A leucine on a helix of the target, a PilN domain-containing protein from Hyphomicrobiales, sits among three phenylalanines of the starting binder. It belongs to a nonpolar patch beside an exposed strand edge, where backbone groups are free to pair with another strand.

Target sequence: GGQGGGLVAALERRKREVPATVLVLEALSQVLPDDTYVTELQMEGDRVEVAGVSREAAALVRLLEQSRQFAEATFVAPTTRAAGEAGERFHISARILLPMEVAR

Starting minibinder, 73 residues: QPLPPTFSFKPESERQARFFRKLFKVFREADSVEEAKERLRELAKDDPEYREMVEQFMKSMENFEEEFEAYYQ

Predicted complex (target, then binder):
Amino acid sequence: GGQGGGLVAALERRKREVPATVLVLEALSQVLPDDTYVTELQMEGDRVEVAGVSREAAALVRLLEQSRQFAEATFVAPTTRAAGEAGERFHISARILLPMEVAR
Amino acid sequence: QPLPPTFSFKPESERQARFFRKLFKVFREADSVEEAKERLRELAKDDPEYREMVEQFMKSMENFEEEFEAYYQ
């Protein structure tokens, strides 16, 4: 019986929650347009850095900032033309607004 | 003092980069975390290198969750 087990119930809820890394990956896949693909991902605390190739890399910061899931998006390096590709390489940092900050 | 949680995937080969693109596609198309994990395991069945990358990715996710709980409790 789990009577009066507030701590036990919280631990069980936590084990069933979607992992934070999955939430970020899903959020990025929803926010980033189809002509954009990600080649590198790094998360530290509540920040994510993403690198990849896009045909419209200049628009990506605006898309991230307009999303519900990210804020404070910025290019951390100049975009460059990808060799042999019809797109631009980008490297963006953004703050994660997903429930991982409100996880308790 | 605890360190902030970290997670990183930075491919060092074209094969790793291709794997990461497939991984992103799985998460875009799956309807649930459980479906995404199943699709990743199917991706890994026929290619030992992808199997290793899927296993490391899953382990990295678990490690991030453990570090996250320690840091943000």

All structures and binding effects described here come from computational prediction, not from measurement.

The binder lays a short strand along that edge, its F7 and F9 making backbone hydrogen bonds to target M43 and L41. On its first helix, F20 covers target V38, T39 and E40, while F24 and F27 meet the leucine, target L25. Its third helix adds F57 against the same leucine, with M61, F64 and E65 around target A20 and T21. Each mutant is made from the current lead, initially this design, and compared with it. Substitutions always refer to the binder.

## Mutant 1: position 20

F20->S brings a large predicted loss. The phenylalanine lies across target V38, T39 and E40, and a small, polar serine probably cannot cover that stretch of strand. The mutant has no reliable placement on the target, so its own contacts are unknown.

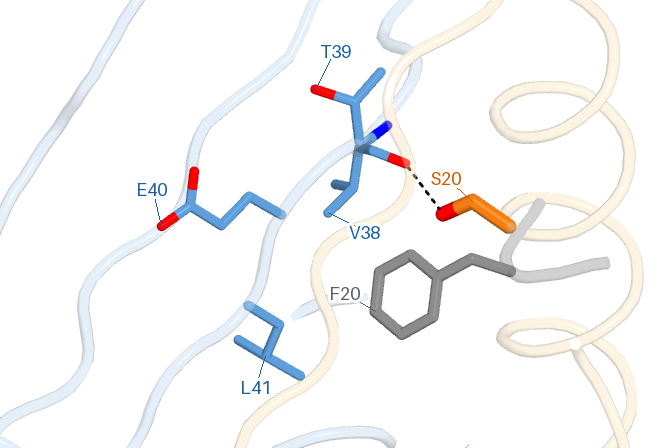
F20->S beside target V38, T39, E40 and L41, with the old side chain gray, the new one orange and target residues blue. Dashes in these pictures mark polar contacts in a single prediction; a bond that most other predictions lack is treated as absent in the text.

## Mutant 2: positions 20 and 57

With F20->W/F57->W, the modelled interaction gets much weaker. Binder F20 rests on the target strand and F57 on target L25. Tryptophan keeps both aromatic but may crowd either site. No dependable complex emerges, and the two effects cannot be separated.

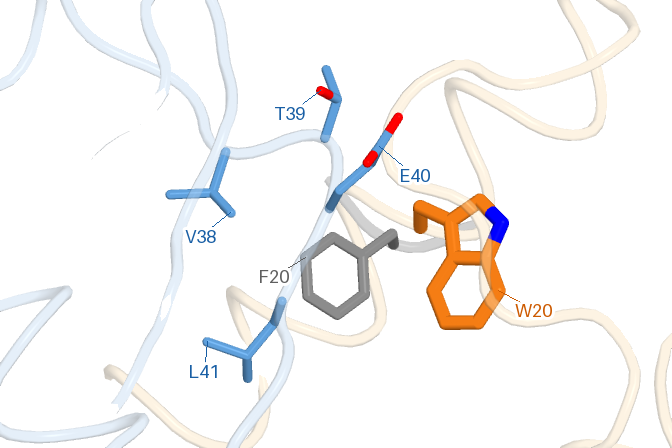
F20->W, overlaid on the lead's pose, near target V38, T39, E40 and L41.

## Mutant 3: positions 11 and 27

P11->Q/F27->W underperforms badly in silico. In the lead, P11 touches target T39 and E40, and F27 touches target V22 and L25. Losing proline could loosen the loop, or tryptophan could be too bulky against the target helix, but the mutant's position is too uncertain to tell.

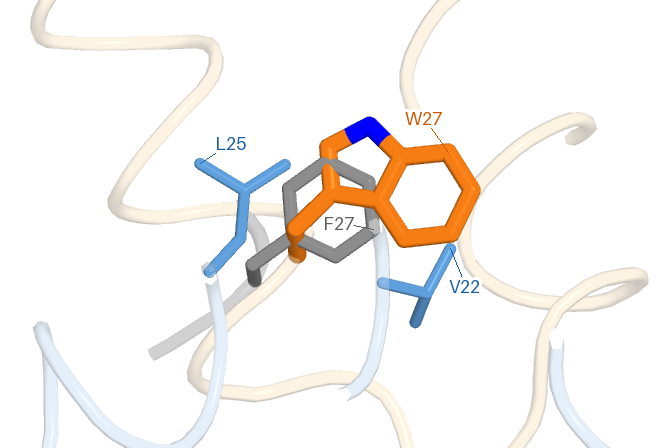
F27->W, overlaid on the lead's pose, near target V22 and L25.

## Mutant 4: position 57

F57->Y is expected to hurt. Tyrosine still contacts target L25, but the binder shifts, losing the packing of its P5 on target G45 and its F68 on target M100. The only addition is a hydroxyl, which may be costly to accommodate beside a nonpolar leucine.

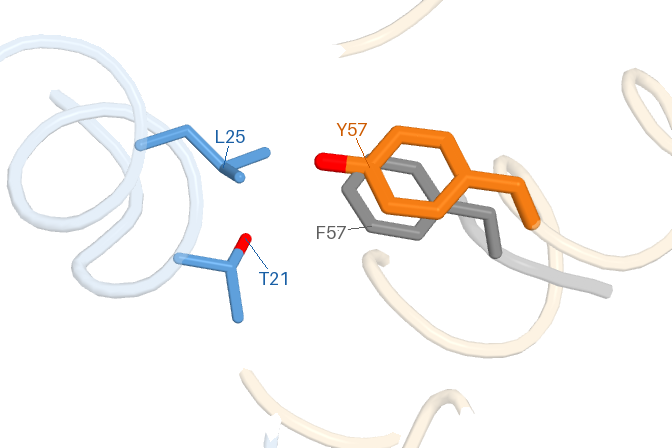
F57->Y beside target T21 and L25.

## Mutant 5: position 20

The predicted effect of F20->H is negative, though less severe than that of serine. The mutant cannot be placed with confidence. Histidine retains a flat ring but is more polar, which suggests that the surface around target V38 and T39 prefers a hydrophobic partner.

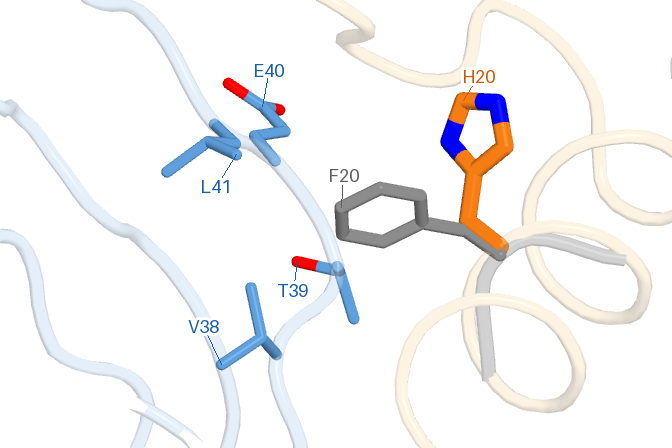
F20->H, overlaid on the lead's pose, near target V38, T39, E40 and L41.

## Mutant 6: positions 33 and 64

V33->I/F64->V gives a predicted loss. Binder F64 spans target A20, T21, M43 and M100, whereas valine meets target P19 and V22 in a shifted pose. Binder V33 only grazes the target, and isoleucine finds no lasting contact. The missing ring is a plausible cause, though neither substitution is tested alone.

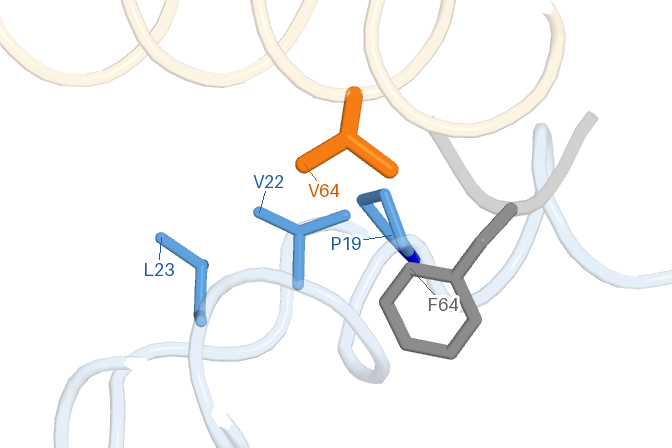
F64->V near target P19, V22 and L23, with the old binder overlaid on the new pose.

## Mutant 7: positions 9 and 57

F9->A/F57->D makes the modelled interaction far weaker, leaving no trustworthy pose. Binder F9 bonds to target L41 through its backbone, which alanine could also do. Suspicion therefore falls more on aspartate, which would put a charge against target L25.

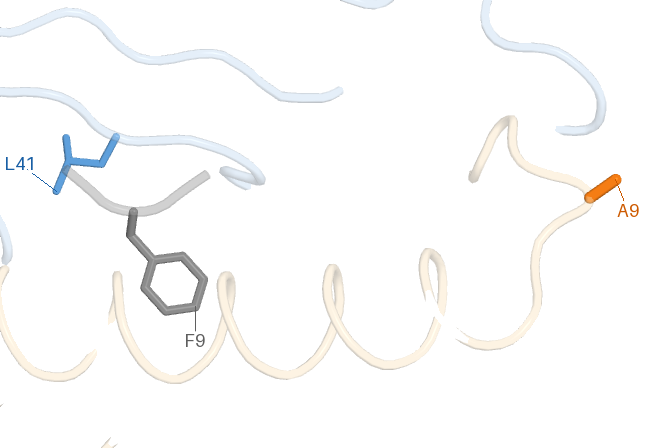
F9->A, overlaid on the lead's pose, near target L41.

## Mutant 8: positions 7 and 28

In silico, F7->Q/R28->Y underperforms the current lead. Glutamine keeps none of F7's contacts with target T21, L41 and M43. Binder R28's salt bridge to target D34 also goes, and tyrosine instead lies against target R14 and V18, hydrogen-bonding to E26. These new contacts belong to a different binding pose, so the change is more than local.

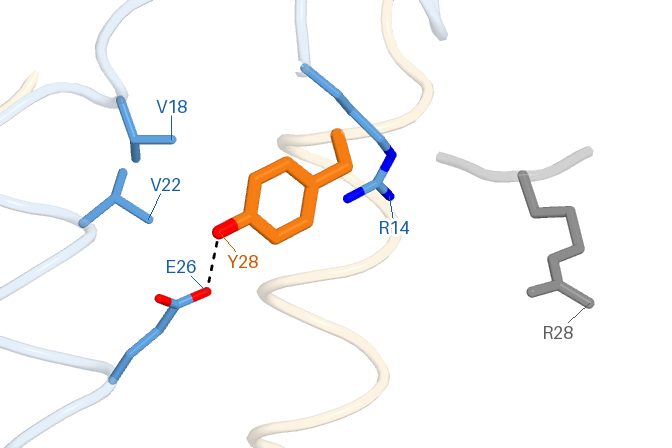
R28->Y near target R14, V18, V22 and E26, with the old binder overlaid on the new pose.

## Mutant 9: position 24

F24->W leaves predicted binding essentially unchanged and is not kept. Tryptophan preserves the contacts with target L25, L28, S29 and V38 and reaches L32 and Y37 too. There appears to be room for a larger ring, but touching more residues brings no evident advantage.

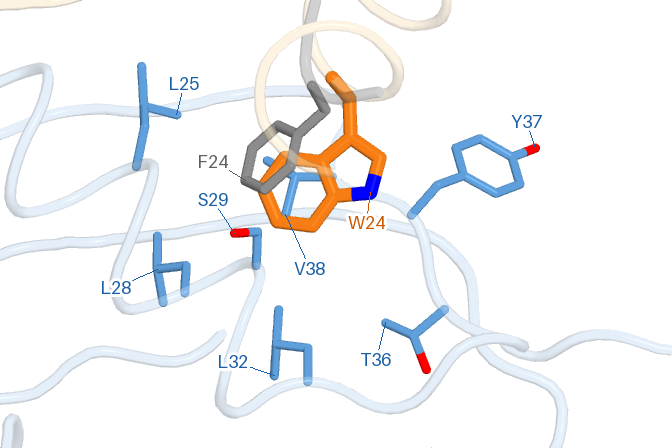
F24->W among target L25, L28, S29, L32, Y37 and V38.

## Mutant 10: positions 20, 24 and 33

F20->Y/F24->M/V33->I produces a large predicted loss, with no credible bound arrangement. Binder F20 and F24 sit a helical turn apart and share target V38. Adding a hydroxyl to one while removing the other's ring may disrupt their joint packing, although the individual effects are unresolved.

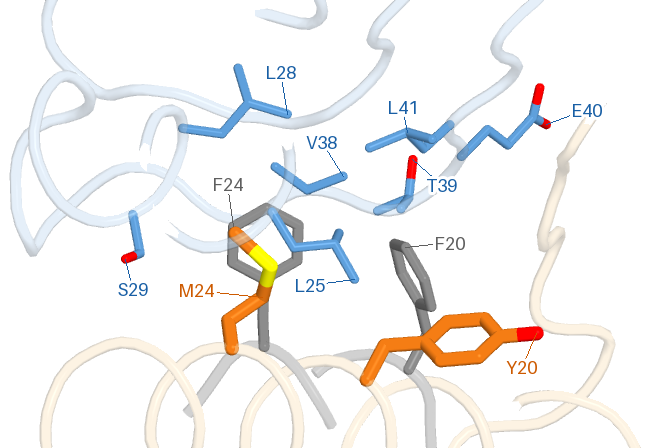
F20->Y/F24->M near target L25, L28, S29, V38, T39 and E40.

## Mutant 11: positions 7, 28 and 65

F7->S/R28->S/E65->M is expected to hurt greatly. It removes the ring against target L41 and M43, the charge paired with target D34, and the carboxylate bonded to the backbone of target A20. Without a reliable model of the complex, any of these could be responsible.

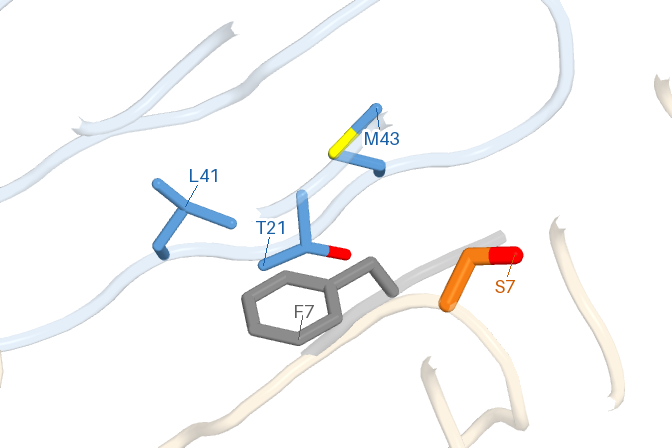
F7->S beside target T21, L41 and M43.

## Mutant 12: positions 5, 57 and 65

For P5->F/F57->E/E65->I, the predicted effect is strongly negative, and the binder's placement is uncertain. Glutamate, like aspartate earlier, would bring a charge to target L25. However, replacing the proline beside target G45 or the hydrogen-bonding side chain beside target A20 may also matter.

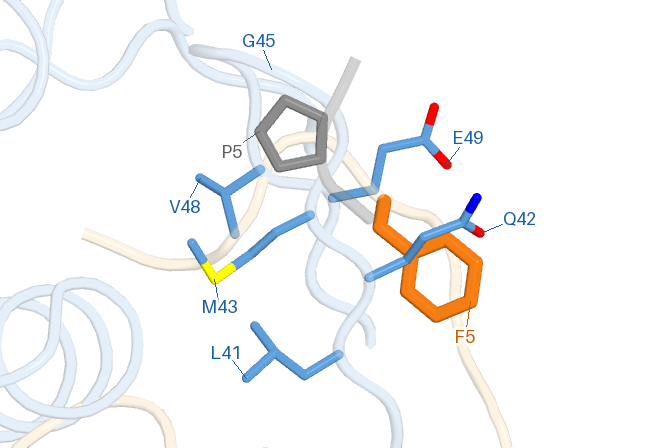
P5->F, overlaid on the lead's pose, near target Q42, M43, G45 and V48.

## Mutant 13: position 7

F7->G alone weakens the modelled interaction sharply, and no convincing pose remains. Binder F7 both pairs with the backbone of target M43 and packs against target T21, L41 and M43. Glycine has no side chain and makes strands more flexible, so it probably undermines both roles.

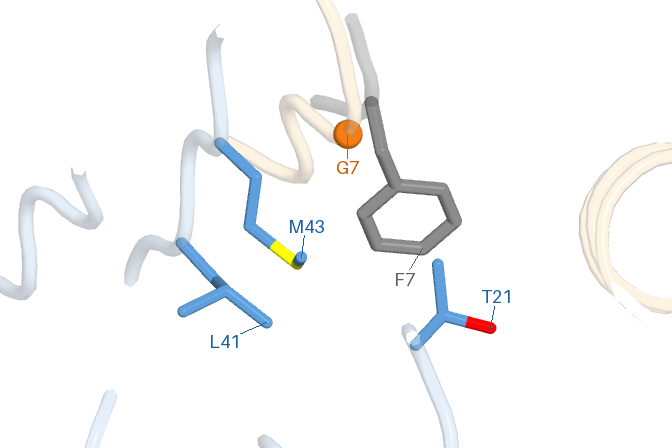
F7->G, overlaid on the lead's pose, near target T21, L41 and M43.

## Mutant 14: positions 9 and 65

F9->L/E65->A is roughly neutral in silico, so the starting design remains the current lead. Leucine maintains the backbone bond to target L41, while alanine gives up the contacts with target P19 and A20. Unless their effects cancel, neither original side chain seems essential here.

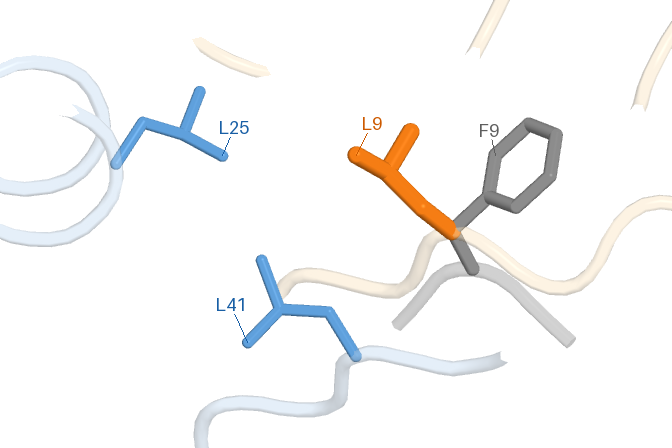
F9->L beside target L25 and L41.

## Mutant 15: positions 9, 27 and 29

F9->M/F27->A/E29->G yields a predicted gain and becomes the current lead. Methionine keeps the backbone bond to target L41. Alanine contacts target L25 and E26, where phenylalanine met V22 and L25. Glycine, replacing a glutamate with no stable contact, hydrogen-bonds through its backbone to target E26.

The binder shifts, bringing its V33 onto target L23 and its A36 onto target V22. Less bulk at position 27 may let it settle differently, and removing an acid near target E26 may help, but the credit belongs to the set.

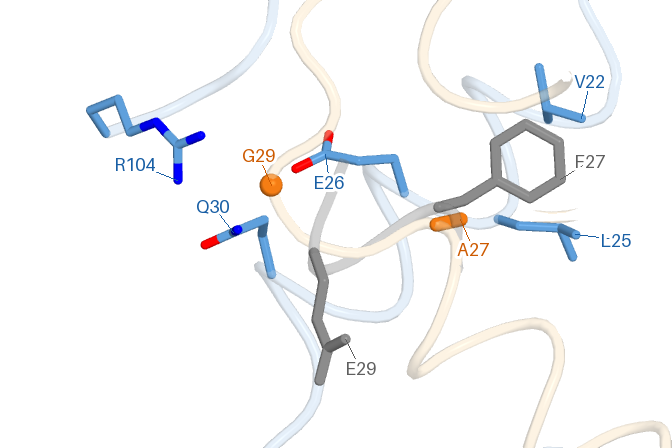
F27->A/E29->G near target V22, L25, E26 and Q30.

## Mutant 16: positions 8 and 20

With S8->Y/F20->L, the modelled interaction gets stronger, and both substitutions are carried forward. Serine only brushes the target strand, whereas tyrosine lies along target E40 and Q42 and hydrogen-bonds to E40. Its ring and hydroxyl suit these long side chains with polar tips.

Leucine retains target V38 and T39 while letting go of E40 and L41. Position 20 thus seems to need nonpolar bulk more than aromaticity, though leucine may be merely tolerated.

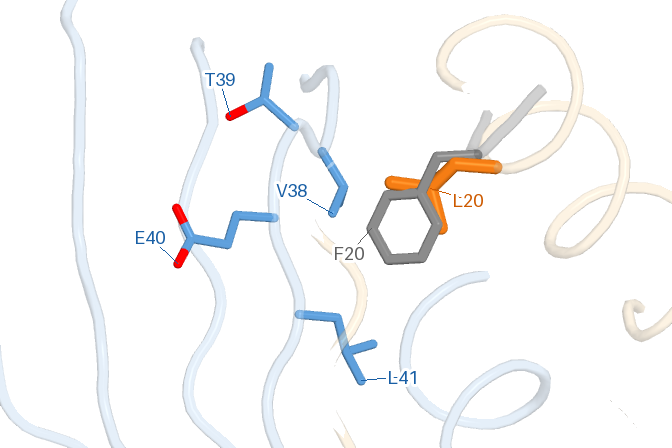
F20->L beside target V38, T39, E40 and L41.

## Mutant 17: position 17

A17->G underperforms in silico. Alanine has no persistent target contact, and glycine only skims target Y37 and V38. The pose nevertheless shifts: some contacts form, but binder K10 leaves target E40 and binder L20 leaves target T39. Glycine may destabilize the first helix, affecting the interface indirectly.

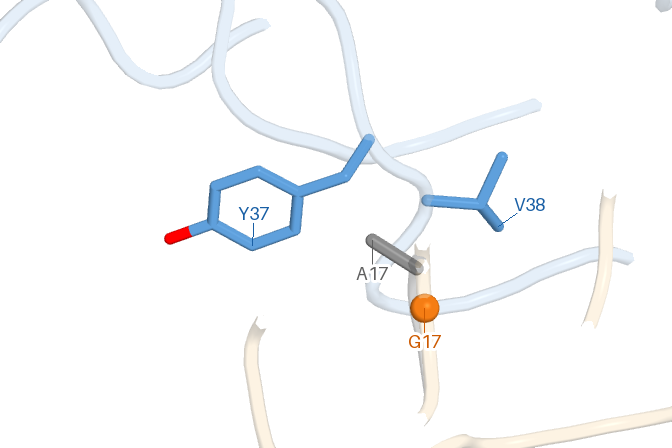
A17->G near target Y37 and V38, with the old binder overlaid on the new pose.

## Mutant 18: position 68

F68->H is expected to help and joins the current lead. Before the substitution, phenylalanine lies against target V18, P19, G45 and D46. Histidine keeps target G45 and adds a hydrogen bond to the backbone of target K15, suggesting that a polar ring suits this edge of the site. Binder E65 also gains a hydrogen bond to target T21, although binder P5 loses its bond to target G45.

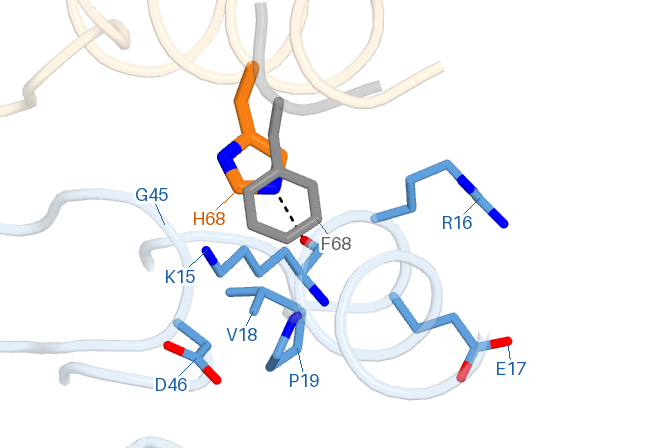
F68->H among target K15, R16, V18, P19, G45 and D46.

## Mutant 19: positions 4, 6 and 17

P4->E/T6->S/A17->G results in a large predicted loss. Binder P4 and T6 both rest on target E44. Glutamate brings a like charge close to it, and serine keeps only a glancing contact. Repulsion is a likely contributor, but A17->G was already unfavorable in the previous lead.

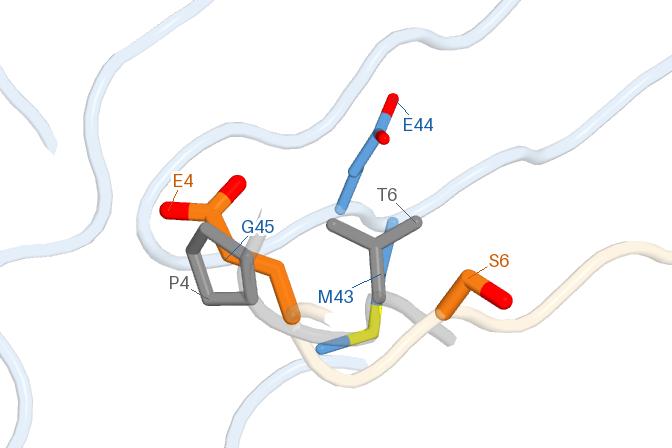
P4->E/T6->S near target M43, E44 and G45, with the old binder overlaid on the new pose.

## What the target wants

The best design is mutant 18, which carries S8->Y/F9->M/F20->L/F27->A/E29->G/F68->H. It far outperforms the starting design in silico, and its interface is confidently predicted.

Final sequence: QPLPPTFYMKPESERQARFLRKLFKVARGADSVEEAKERLRELAKDDPEYREMVEQFMKSMENFEEEHEAYYQ

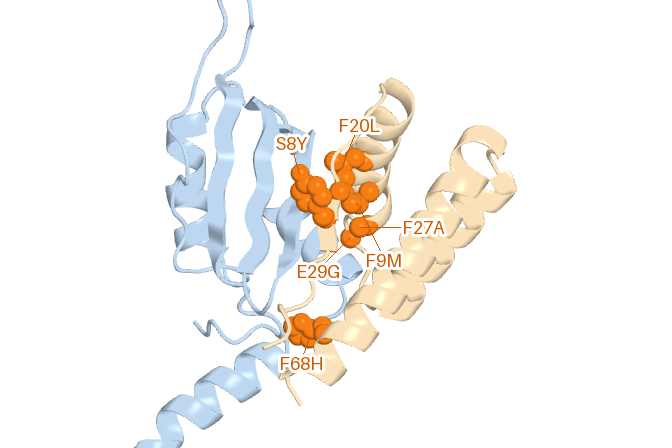
The final complex, with the target pale blue, the binder pale orange and side chains that differ from the start as orange spheres.

The predictions favor a binder strand paired with target L41 and M43. Phenylalanine at binder position 7 anchors it, while position 9 accepts phenylalanine, leucine or methionine. Tyrosine at 8, introduced together with leucine at 20, complements target E40 and Q42.

Beside the strand, they favor hydrophobic side chains of suitable size: leucine or phenylalanine at binder position 20 over target V38 and T39, an aromatic ring at 24 between target L25 and V38, and phenylalanine at 57 against target L25. Small residues at binder positions 27 and 29, supported only as part of a set, fit near target E26. At the rim, histidine at binder position 68 offers a hydrogen bond to the target backbone.

The predictions argue against polar replacements at binder positions 20 and 57 and glycine at 7 or 17. With less certainty, since the evidence comes from combined substitutions, they also disfavor shrinking binder F64 and placing an acidic side chain beside target E44.